Q: What is the target?

A: A putative endonuclease from Betaproteobacteria, possibly just one domain of it. The binder is a nanobody. The structures here are computed, and every gain, loss or tie is likewise an estimate rather than a measurement.

Q: These are the sequences, each numbered sequentially along its chain.

Target: MAHSDDTPWFLYMIECDNGSIYTGIAVDVASRFQAHMSGKGAKYTRAHKPRELLLAVRYPNRSIASKAEYEFKKLPAKQKRMWIAKGIELAEVQHI

Starting nanobody: QVQLAETGGGLVQPGGARTLSCAASESVFRLLSIGWYRQAPGKPRELVAEIRRSGSLKYGDSLKGRFTISRDNAANTVNLQMNNLAPEDTALYYCNALARENGIRILYWGQGTQVTVSS

Predicted structure:
């Protein structure tokens, strides 16, 4: 059986039509984004339609991706956008 | 999917030089960007150098021209030449790449290679 600990997981950020940033983790970001676009992703993205998948970040496994998601979600909206705009630098987020 | 593998770390005497290499599983000339970050214990990760697909270069502010980044087409690597190394350069050095895959911008990190500068 395949171990989930050996499977890469991605932290992804979607801009919604109300200007908000929806975040999540997934093994297959393209499929997950399509689910959000078709109204099958989450309650929030059904209420606030996805506009654009801004960025994904690859992590070695689900545990590390989950920690990154937790830390990202704690950021104020302004800091989330700064983080996404500076995606390569990551100076303001210490968990990778 | 991009895979990154760093090599070239190790112990170096002050004033010494070292070249780090990052092998990529995709062409380093087709990535949106590829480069190096470093993280010393207790400090935030910081940019060392990056090359954008256009060939445009960017270096971290604290390096004072001692480091040079380049792409090697034959080896398909991005290389960091580090000169006049000091104890302050001791850090875990990470290769980093931004790729576009099926319209999605995906950020990748290597596992890192340790450079230790000690007398």
């Amino acid at each position: 059986m395949a171990h989930s600990d050996d499977t890469p997981w991605f932290l992804y950020m979607i801009e919604c039509d109300n200007g908000s940033i929806y975040t999540g983790i997934a093994v297959d970001v393209a499929s997950r984004f399509q689910a959000h676009m078709s109204g099958k992703g989450a309650k929030y993205t059904r209420a606030h339609k996805p506009r654009e998948l801004l960025l994904a970040v690859r992590y070695p496994n689900r545990s590390i991706a989950s920690k990154a998601e937790y830390e990202f979600k704690k950021l104020p909206a302004k800091q989330k956008r700064m983080w996404i705009a500076k995606g390569i630098e990551l100076a303001e987020v210490q968990h990778i | 999917q991009v895979q990154l593998a760093e090599t070239g770390g190790g112990l170096v005497q002050p004033g010494g030089a070292r070249t780090l290499s990052c092998a990529a599983s995709e062409s380093v000339f087709r990535l949106l960007s590829i480069g190096w970050y470093r993280q010393a214990p207790g400090k935030p990760r910081e940019l060392v150098a990056e090359i954008r697909r256009s060939g445009s270069l960017k270096y971290g502010d604290s390096l004072k021209g001692r480091f040079t980044i380049s792409r090697d087409n034959a080896a398909n690597t991005v290389n960091l030449q580090m000169n006049n190394l000091a104890p302050e350069d001791t850090a875990l050095y990470y290769c980093n790449a931004l790729a576009r895959e099926n319209g999605i911008r995906i950020l990748y990190w290597g596992q890192g290679t340790q450079v230790t500068v000690s007398s």

What is the site like?

A: It centers on a target strand running from Glu52 to Arg58. The nanobody's CDR3 loop lies alongside, with Arg105 and Leu107 making backbone hydrogen bonds to it. Hydrophobic CDR3 side chains meet target Phe10, Ala30, Leu53, Val57 and Leu90, while Lys58 in CDR2 forms a salt bridge with target Glu89.

Q: Would one expect the nanobody variant Glu50Ile/Ile104Leu/Arg105Tyr to bind less well than the starting design?

A: Yes, it is predicted to bind less well. Ile104 originally rests against target Ala30 and Leu53, Arg105 hydrogen-bonds to the backbone of Leu54 and Ala56, and Glu50 has no steady partner. The variant cannot be placed reliably, and no single mutation can be blamed.

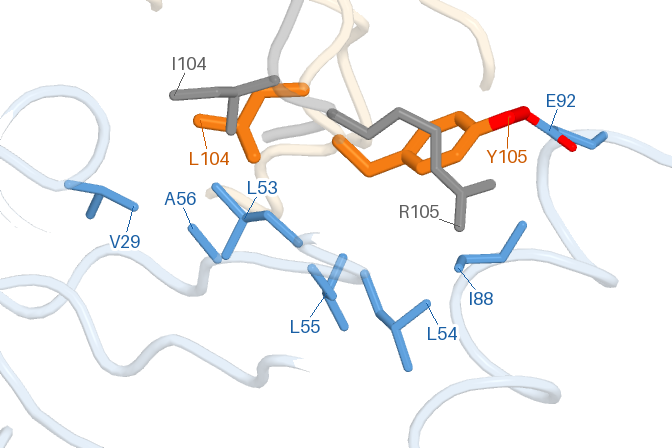
Arg105Tyr and Ile104Leu near target Leu53, Leu54 and Ala56, with old side chains gray, new ones orange and target residues blue. Throughout, dashed lines are the polar contacts of just the one model drawn; the text goes by what most predictions agree on, which may be fewer bonds.

Q: Does Ile104Val alone strengthen predicted binding?

A: No, it weakens it, and the binding position is again uncertain. Valine is one carbon shorter, so it may fill the space by target Ala30 and Leu53 less well. The starting design remains the running best.

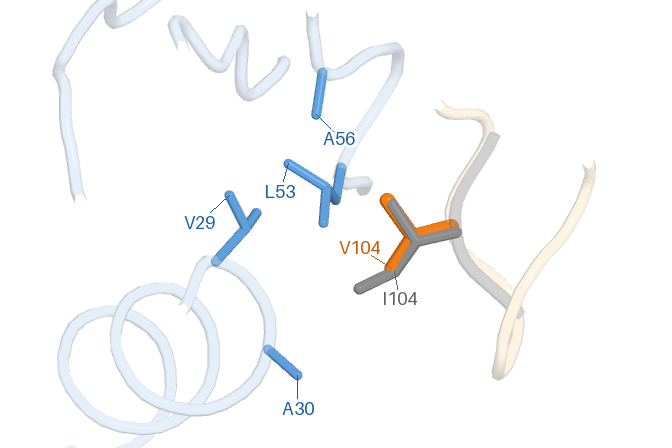
Ile104Val beside target Val29, Ala30 and Leu53.

Q: Does Leu107Tyr make the nanobody a weaker binder in the predictions?

A: Yes, weaker, so leucine stays. Tyrosine keeps the backbone bonds to target Ala56 and Arg58 and the contact with Val57. It trades Leu90 for Leu55 and Gly87, even hydrogen-bonding to the Gly87 backbone. These contacts don't explain the decline, though a rigid ring may fit awkwardly.

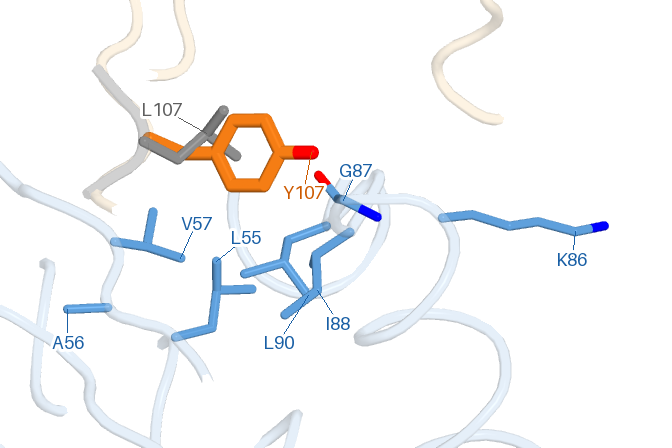
Leu107Tyr among target Leu55, Val57, Gly87 and Leu90.

Q: Is the Leu107Arg variant expected to bind less well than the running best?

A: Yes, its predicted binding is much weaker, and it is not kept. Leucine sits against target Val57 and Leu90, whereas the arginine design finds no dependable placement. Burying a charge among those nonpolar side chains is probably costly.

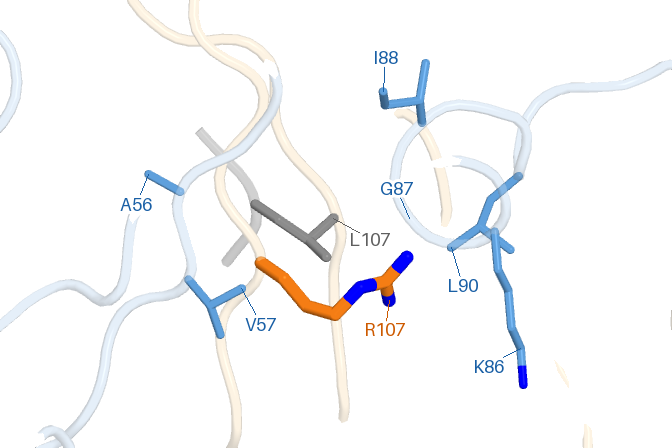
Leu107Arg near target Val57, Gly87 and Leu90.

Q: Is Ile106Asp predicted to strengthen binding?

A: No, computed binding gets far weaker, and isoleucine stays. It lies against the ring of target Phe10. Aspartate's short, charged side chain prefers water, which may be why the variant has no convincing position on the target.

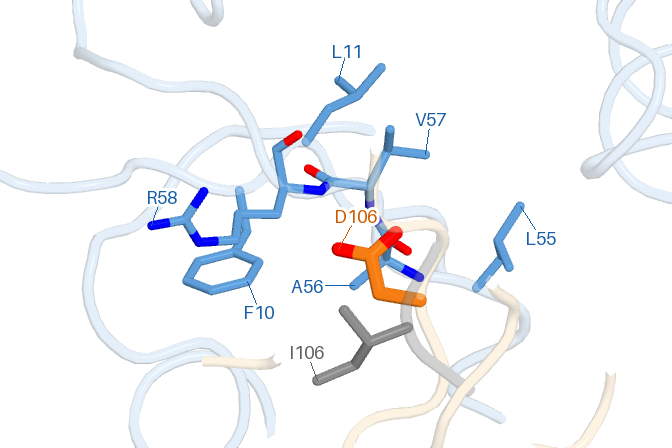
Ile106Asp near target Phe10 and Ala56, with the variant laid onto the earlier design's pose.

Q: Does Glu50Met make for a weaker binder, as modelled?

A: No, a stronger one. In CDR2, Glu50 has no lasting target contact, but methionine reaches target Glu89 and Leu90. The nanobody's Arg105 also gains contact with Ile88. Removing an acid near Glu89 and offering Leu90 a nonpolar neighbor could both help. This becomes the running best.

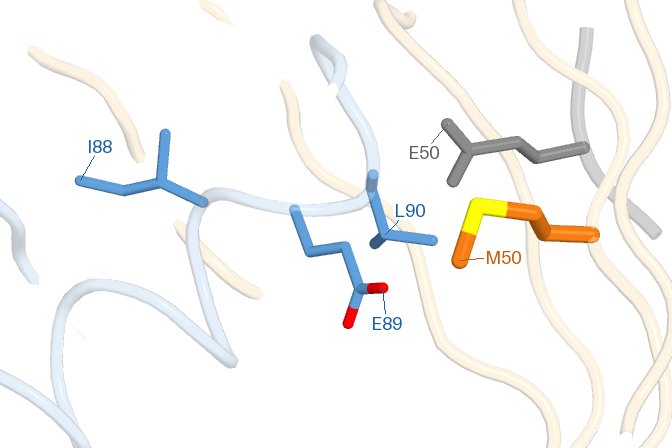
Glu50Met beside target Ile88, Glu89 and Leu90.

Q: Would one expect Leu107Met to bind less well than the running best?

A: No, much better binding is expected. Methionine retains the backbone bonds and the contact with target Val57, and adds Leu55. Elsewhere, the nanobody's Ser33 and Arg52 meet target Ala91 and its Leu47 meets Leu90, although Leu98 leaves Ile88. A flexible, uncharged chain may settle here more easily than tyrosine or arginine. Met107 is carried forward with Met50.

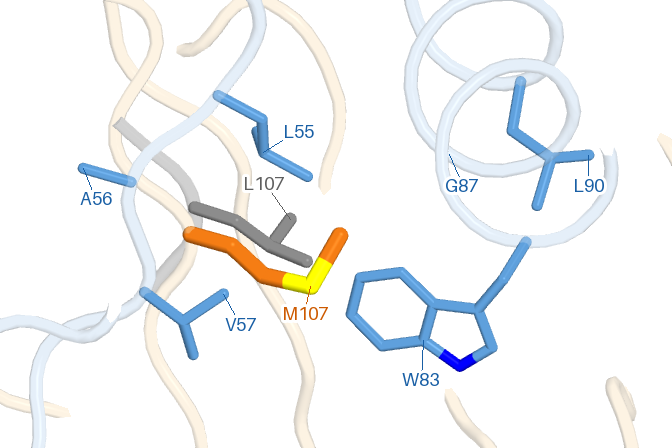
Leu107Met among target Leu55, Val57, Trp83 and Gly87.

Q: Does Ser33Asn/Asn102Arg/Met107Leu strengthen computed binding?

A: No, it gets weaker, and the design is set aside. In CDR1, Asn33 replaces serine's contact with target Ala91 with a hydrogen bond to the Ile88 backbone. In CDR3, previously unpaired position 102 gains a salt bridge with target Asp28. But position 107 trades Leu55 for Gly87, and the nanobody's Arg52 loses its hold on Leu90. The new polar contacts apparently don't compensate.

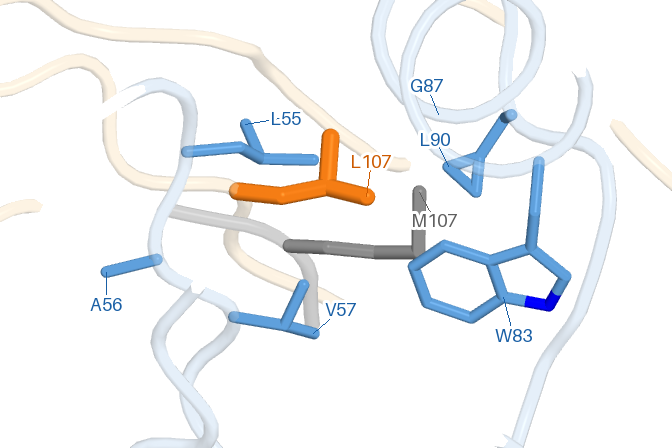
Met107Leu near target Leu55, Val57 and Gly87.

Q: Is Met50Glu/Ile106Thr/Met107Leu predicted to be a weaker binder?

A: Yes, far weaker, so the running best stands. Position 50 loses its faint contact with target Leu90, position 107 loses Leu55, and the nanobody shifts. Thr106 still meets Phe10 and adds Ala56. Since this design undoes both accepted mutations, it says little about threonine itself.

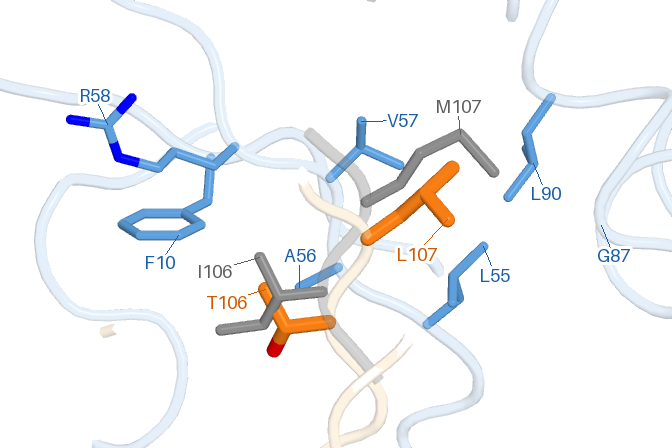
Met107Leu and Ile106Thr near target Phe10, Leu55, Ala56 and Val57.

Q: Is poorer binding expected from Asn96Arg/Asn102Arg/Tyr108Ile?

A: No, better binding is predicted. Of these CDR3 positions, 96 goes from no steady contact to a hydrogen bond with the backbone of target Gly87, plausibly through arginine's longer reach. Position 102 remains unpaired, and Ile108 rests against target Arg58 as tyrosine did. The nanobody's Arg52 and Lys58 both gain salt bridges with Glu89, while some contacts with Leu90 and Ala91 disappear. The credit can't be divided, and all three mutations enter the running best.

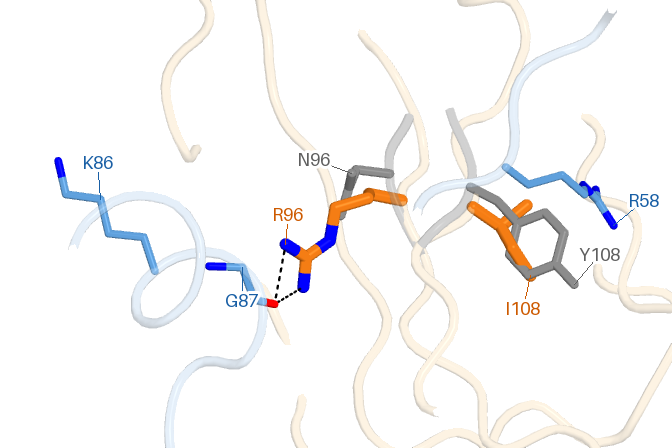
Tyr108Ile and Asn96Arg near target Arg58, Lys86 and Gly87.

Q: Does Lys58Asn/Arg105Glu/Met107Leu strengthen binding in the predictions?

A: No, modelled binding gets far weaker, and none is kept. The nanobody's Asn58 touches target Leu90 instead of pairing with Glu89. Arg105, which by now forms a salt bridge with target Glu52, bonds to the Leu54 backbone and touches Ile88, loses all of that as glutamate. Only its backbone link to Ala56 survives. Position 107 also loses Trp83. Removing positive charges that face target acids is a likely cause.

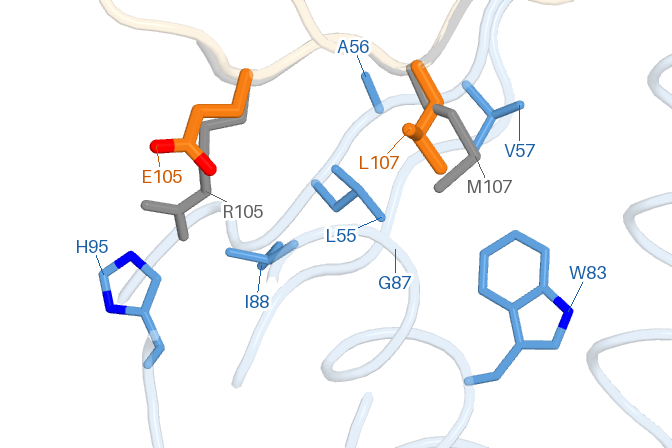
Met107Leu and Arg105Glu near target Leu55, Ala56, Trp83 and Ile88.

Q: Does Met50Pro/Arg102Ile/Arg105Tyr make a weaker predicted binder?

A: Yes, much weaker, so it is dropped. Beforehand, Met50 only grazes target Glu89, Arg102 has no steady partner, and Arg105 is extensively engaged. Afterwards, no trustworthy arrangement emerges. Tyrosine cannot replace arginine's salt bridge with Glu52, and proline might distort the nanobody's backbone, but the effects can't be separated.

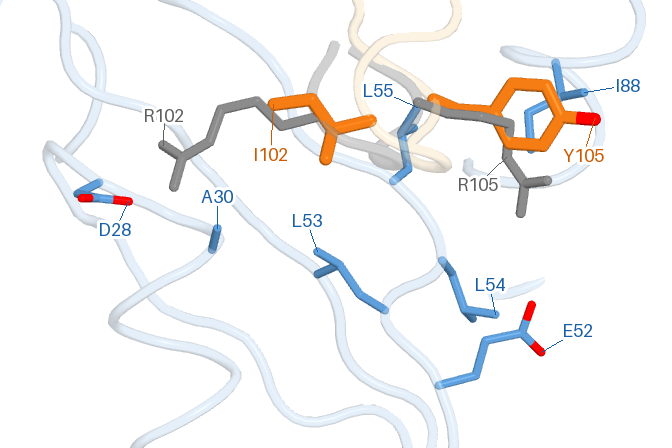
Arg105Tyr and Arg102Ile near target Asp28, Glu52 and Leu54.

Q: Would one expect Arg52Tyr/Ser54Gly/Leu98Phe to bind less well than the running best?

A: Yes, far less well, and it is discarded. In CDR2, Tyr52 meets target Gln94, giving up arginine's salt bridge with Glu89 and hydrogen bond to the Leu90 backbone. Gly54 loses serine's light touch on Glu92. In CDR3, Phe98 contacts Leu90 and Ala91 instead of Ile88. The nanobody shifts, taking its Lys58 from Glu89 to the like-charged target Lys86. A new salt bridge from its Arg100 to Glu92 seems insufficient to make up for this.

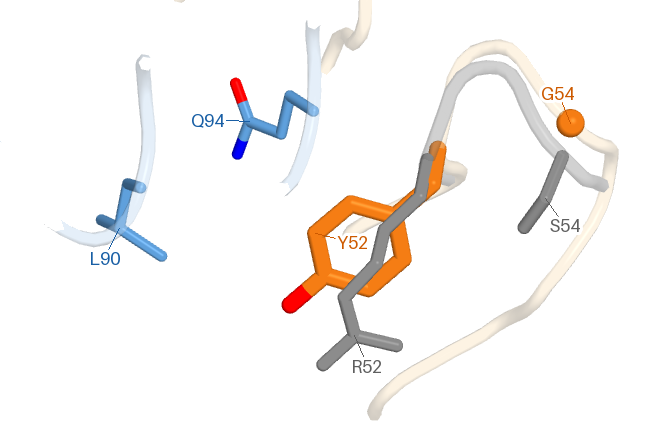
Arg52Tyr and Ser54Gly near target Leu90 and Gln94, with the old binder laid onto the new pose.

Q: Does Arg105Phe alone strengthen modelled binding?

A: No, it becomes far weaker, so arginine stays. Phenylalanine keeps the backbone link to target Ala56 and lies against Leu55 and Ile88, but its ring cannot bond to Glu52 or the Leu54 backbone. The nanobody's Arg52 also loses its salt bridge with Glu89. This suggests that arginine's charged tip matters, consistent with the designs carrying tyrosine or glutamate here.

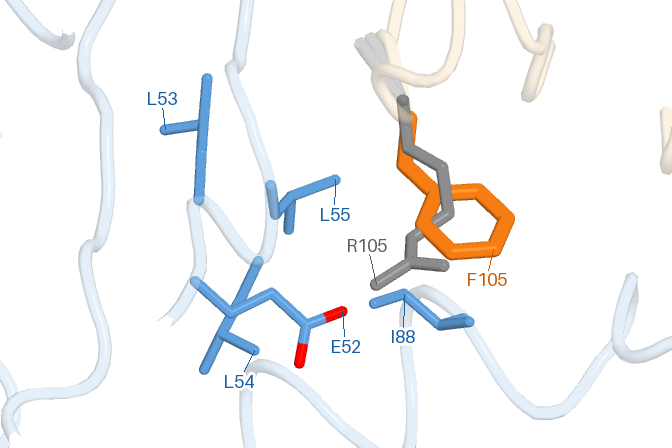
Arg105Phe beside target Glu52, Leu54, Leu55 and Ile88.

Q: Does Met107Leu alone make the nanobody a weaker binder, as computed?

A: No, predicted binding is about unchanged, and methionine is retained. Leucine loses target Leu55, Trp83 and Gly87, but keeps Val57 and the backbone bonds to Ala56 and Arg58. The contacts don't explain the tie. Methionine's earlier large advantage apparently depends on the rest of the design.

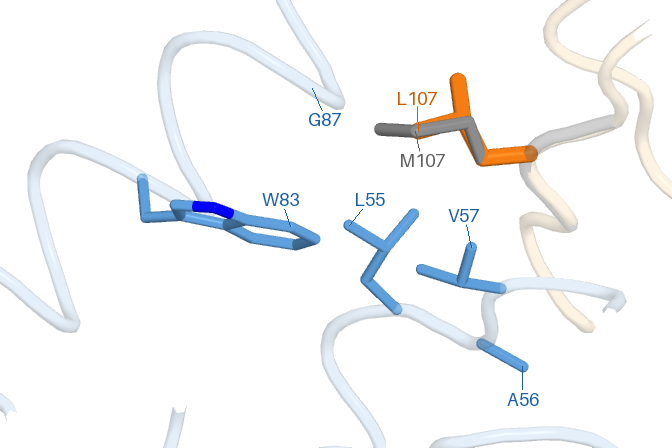
Met107Leu among target Leu55, Val57, Trp83 and Gly87.

Q: Is the Leu98Tyr variant expected to bind less well than the running best?

A: Yes, its predicted binding is far weaker. Leucine rests against target Ile88, whereas tyrosine meets Leu55. The nanobody moves, and both its Arg52 and Lys58 lose their salt bridges with Glu89. The design containing Phe98 also shifts, so an aromatic ring may be too bulky here.

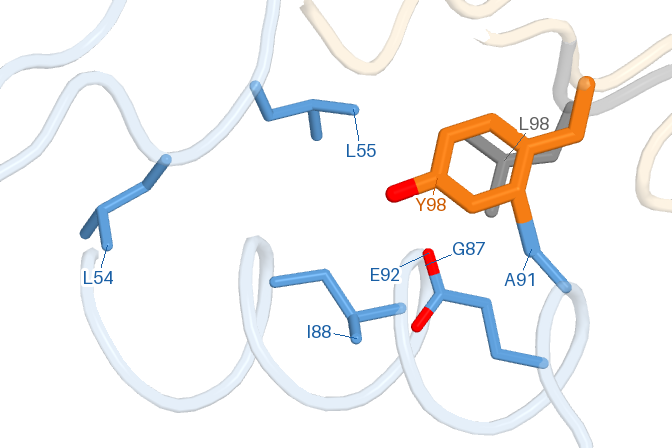
Leu98Tyr near target Leu55, Ile88 and Ala91.

Q: Which design is best overall?

A: The one carrying Glu50Met/Asn96Arg/Asn102Arg/Leu107Met/Tyr108Ile. It is predicted to bind far better than the starting design, with a confidently modelled interface.

Final nanobody: QVQLAETGGGLVQPGGARTLSCAASESVFRLLSIGWYRQAPGKPRELVAMIRRSGSLKYGDSLKGRFTISRDNAANTVNLQMNNLAPEDTALYYCRALARERGIRIMIWGQGTQVTVSS

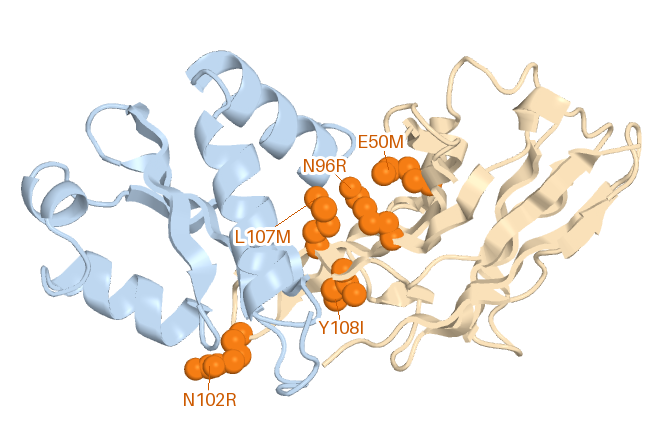
The whole final complex, with the target pale blue, the binder pale orange and side chains that differ from the start as orange spheres.

Q: What does this target want from a binder?

A: The predictions favor a CDR3 that pairs its backbone with target Ala56 and Arg58, with hydrophobic side chains fitted closely around it. That means Ile104 against Val29, Ala30 and Leu53, Ile106 against Phe10, methionine or leucine at 107 against Val57, and Leu98 against Ile88.

They also favor positive side chains facing the target's acids: Arg105 toward Glu52, and Arg52 and Lys58 toward Glu89. Methionine is preferred over glutamate at nanobody position 50. Arg96, which bonds to the Gly87 backbone, is supported only together with Arg102 and Ile108.

They disfavor aspartate at 106, arginine at 107, shortening Ile104 to valine, and aromatic rings at 98, 105 or 107, even where a ring makes new contacts.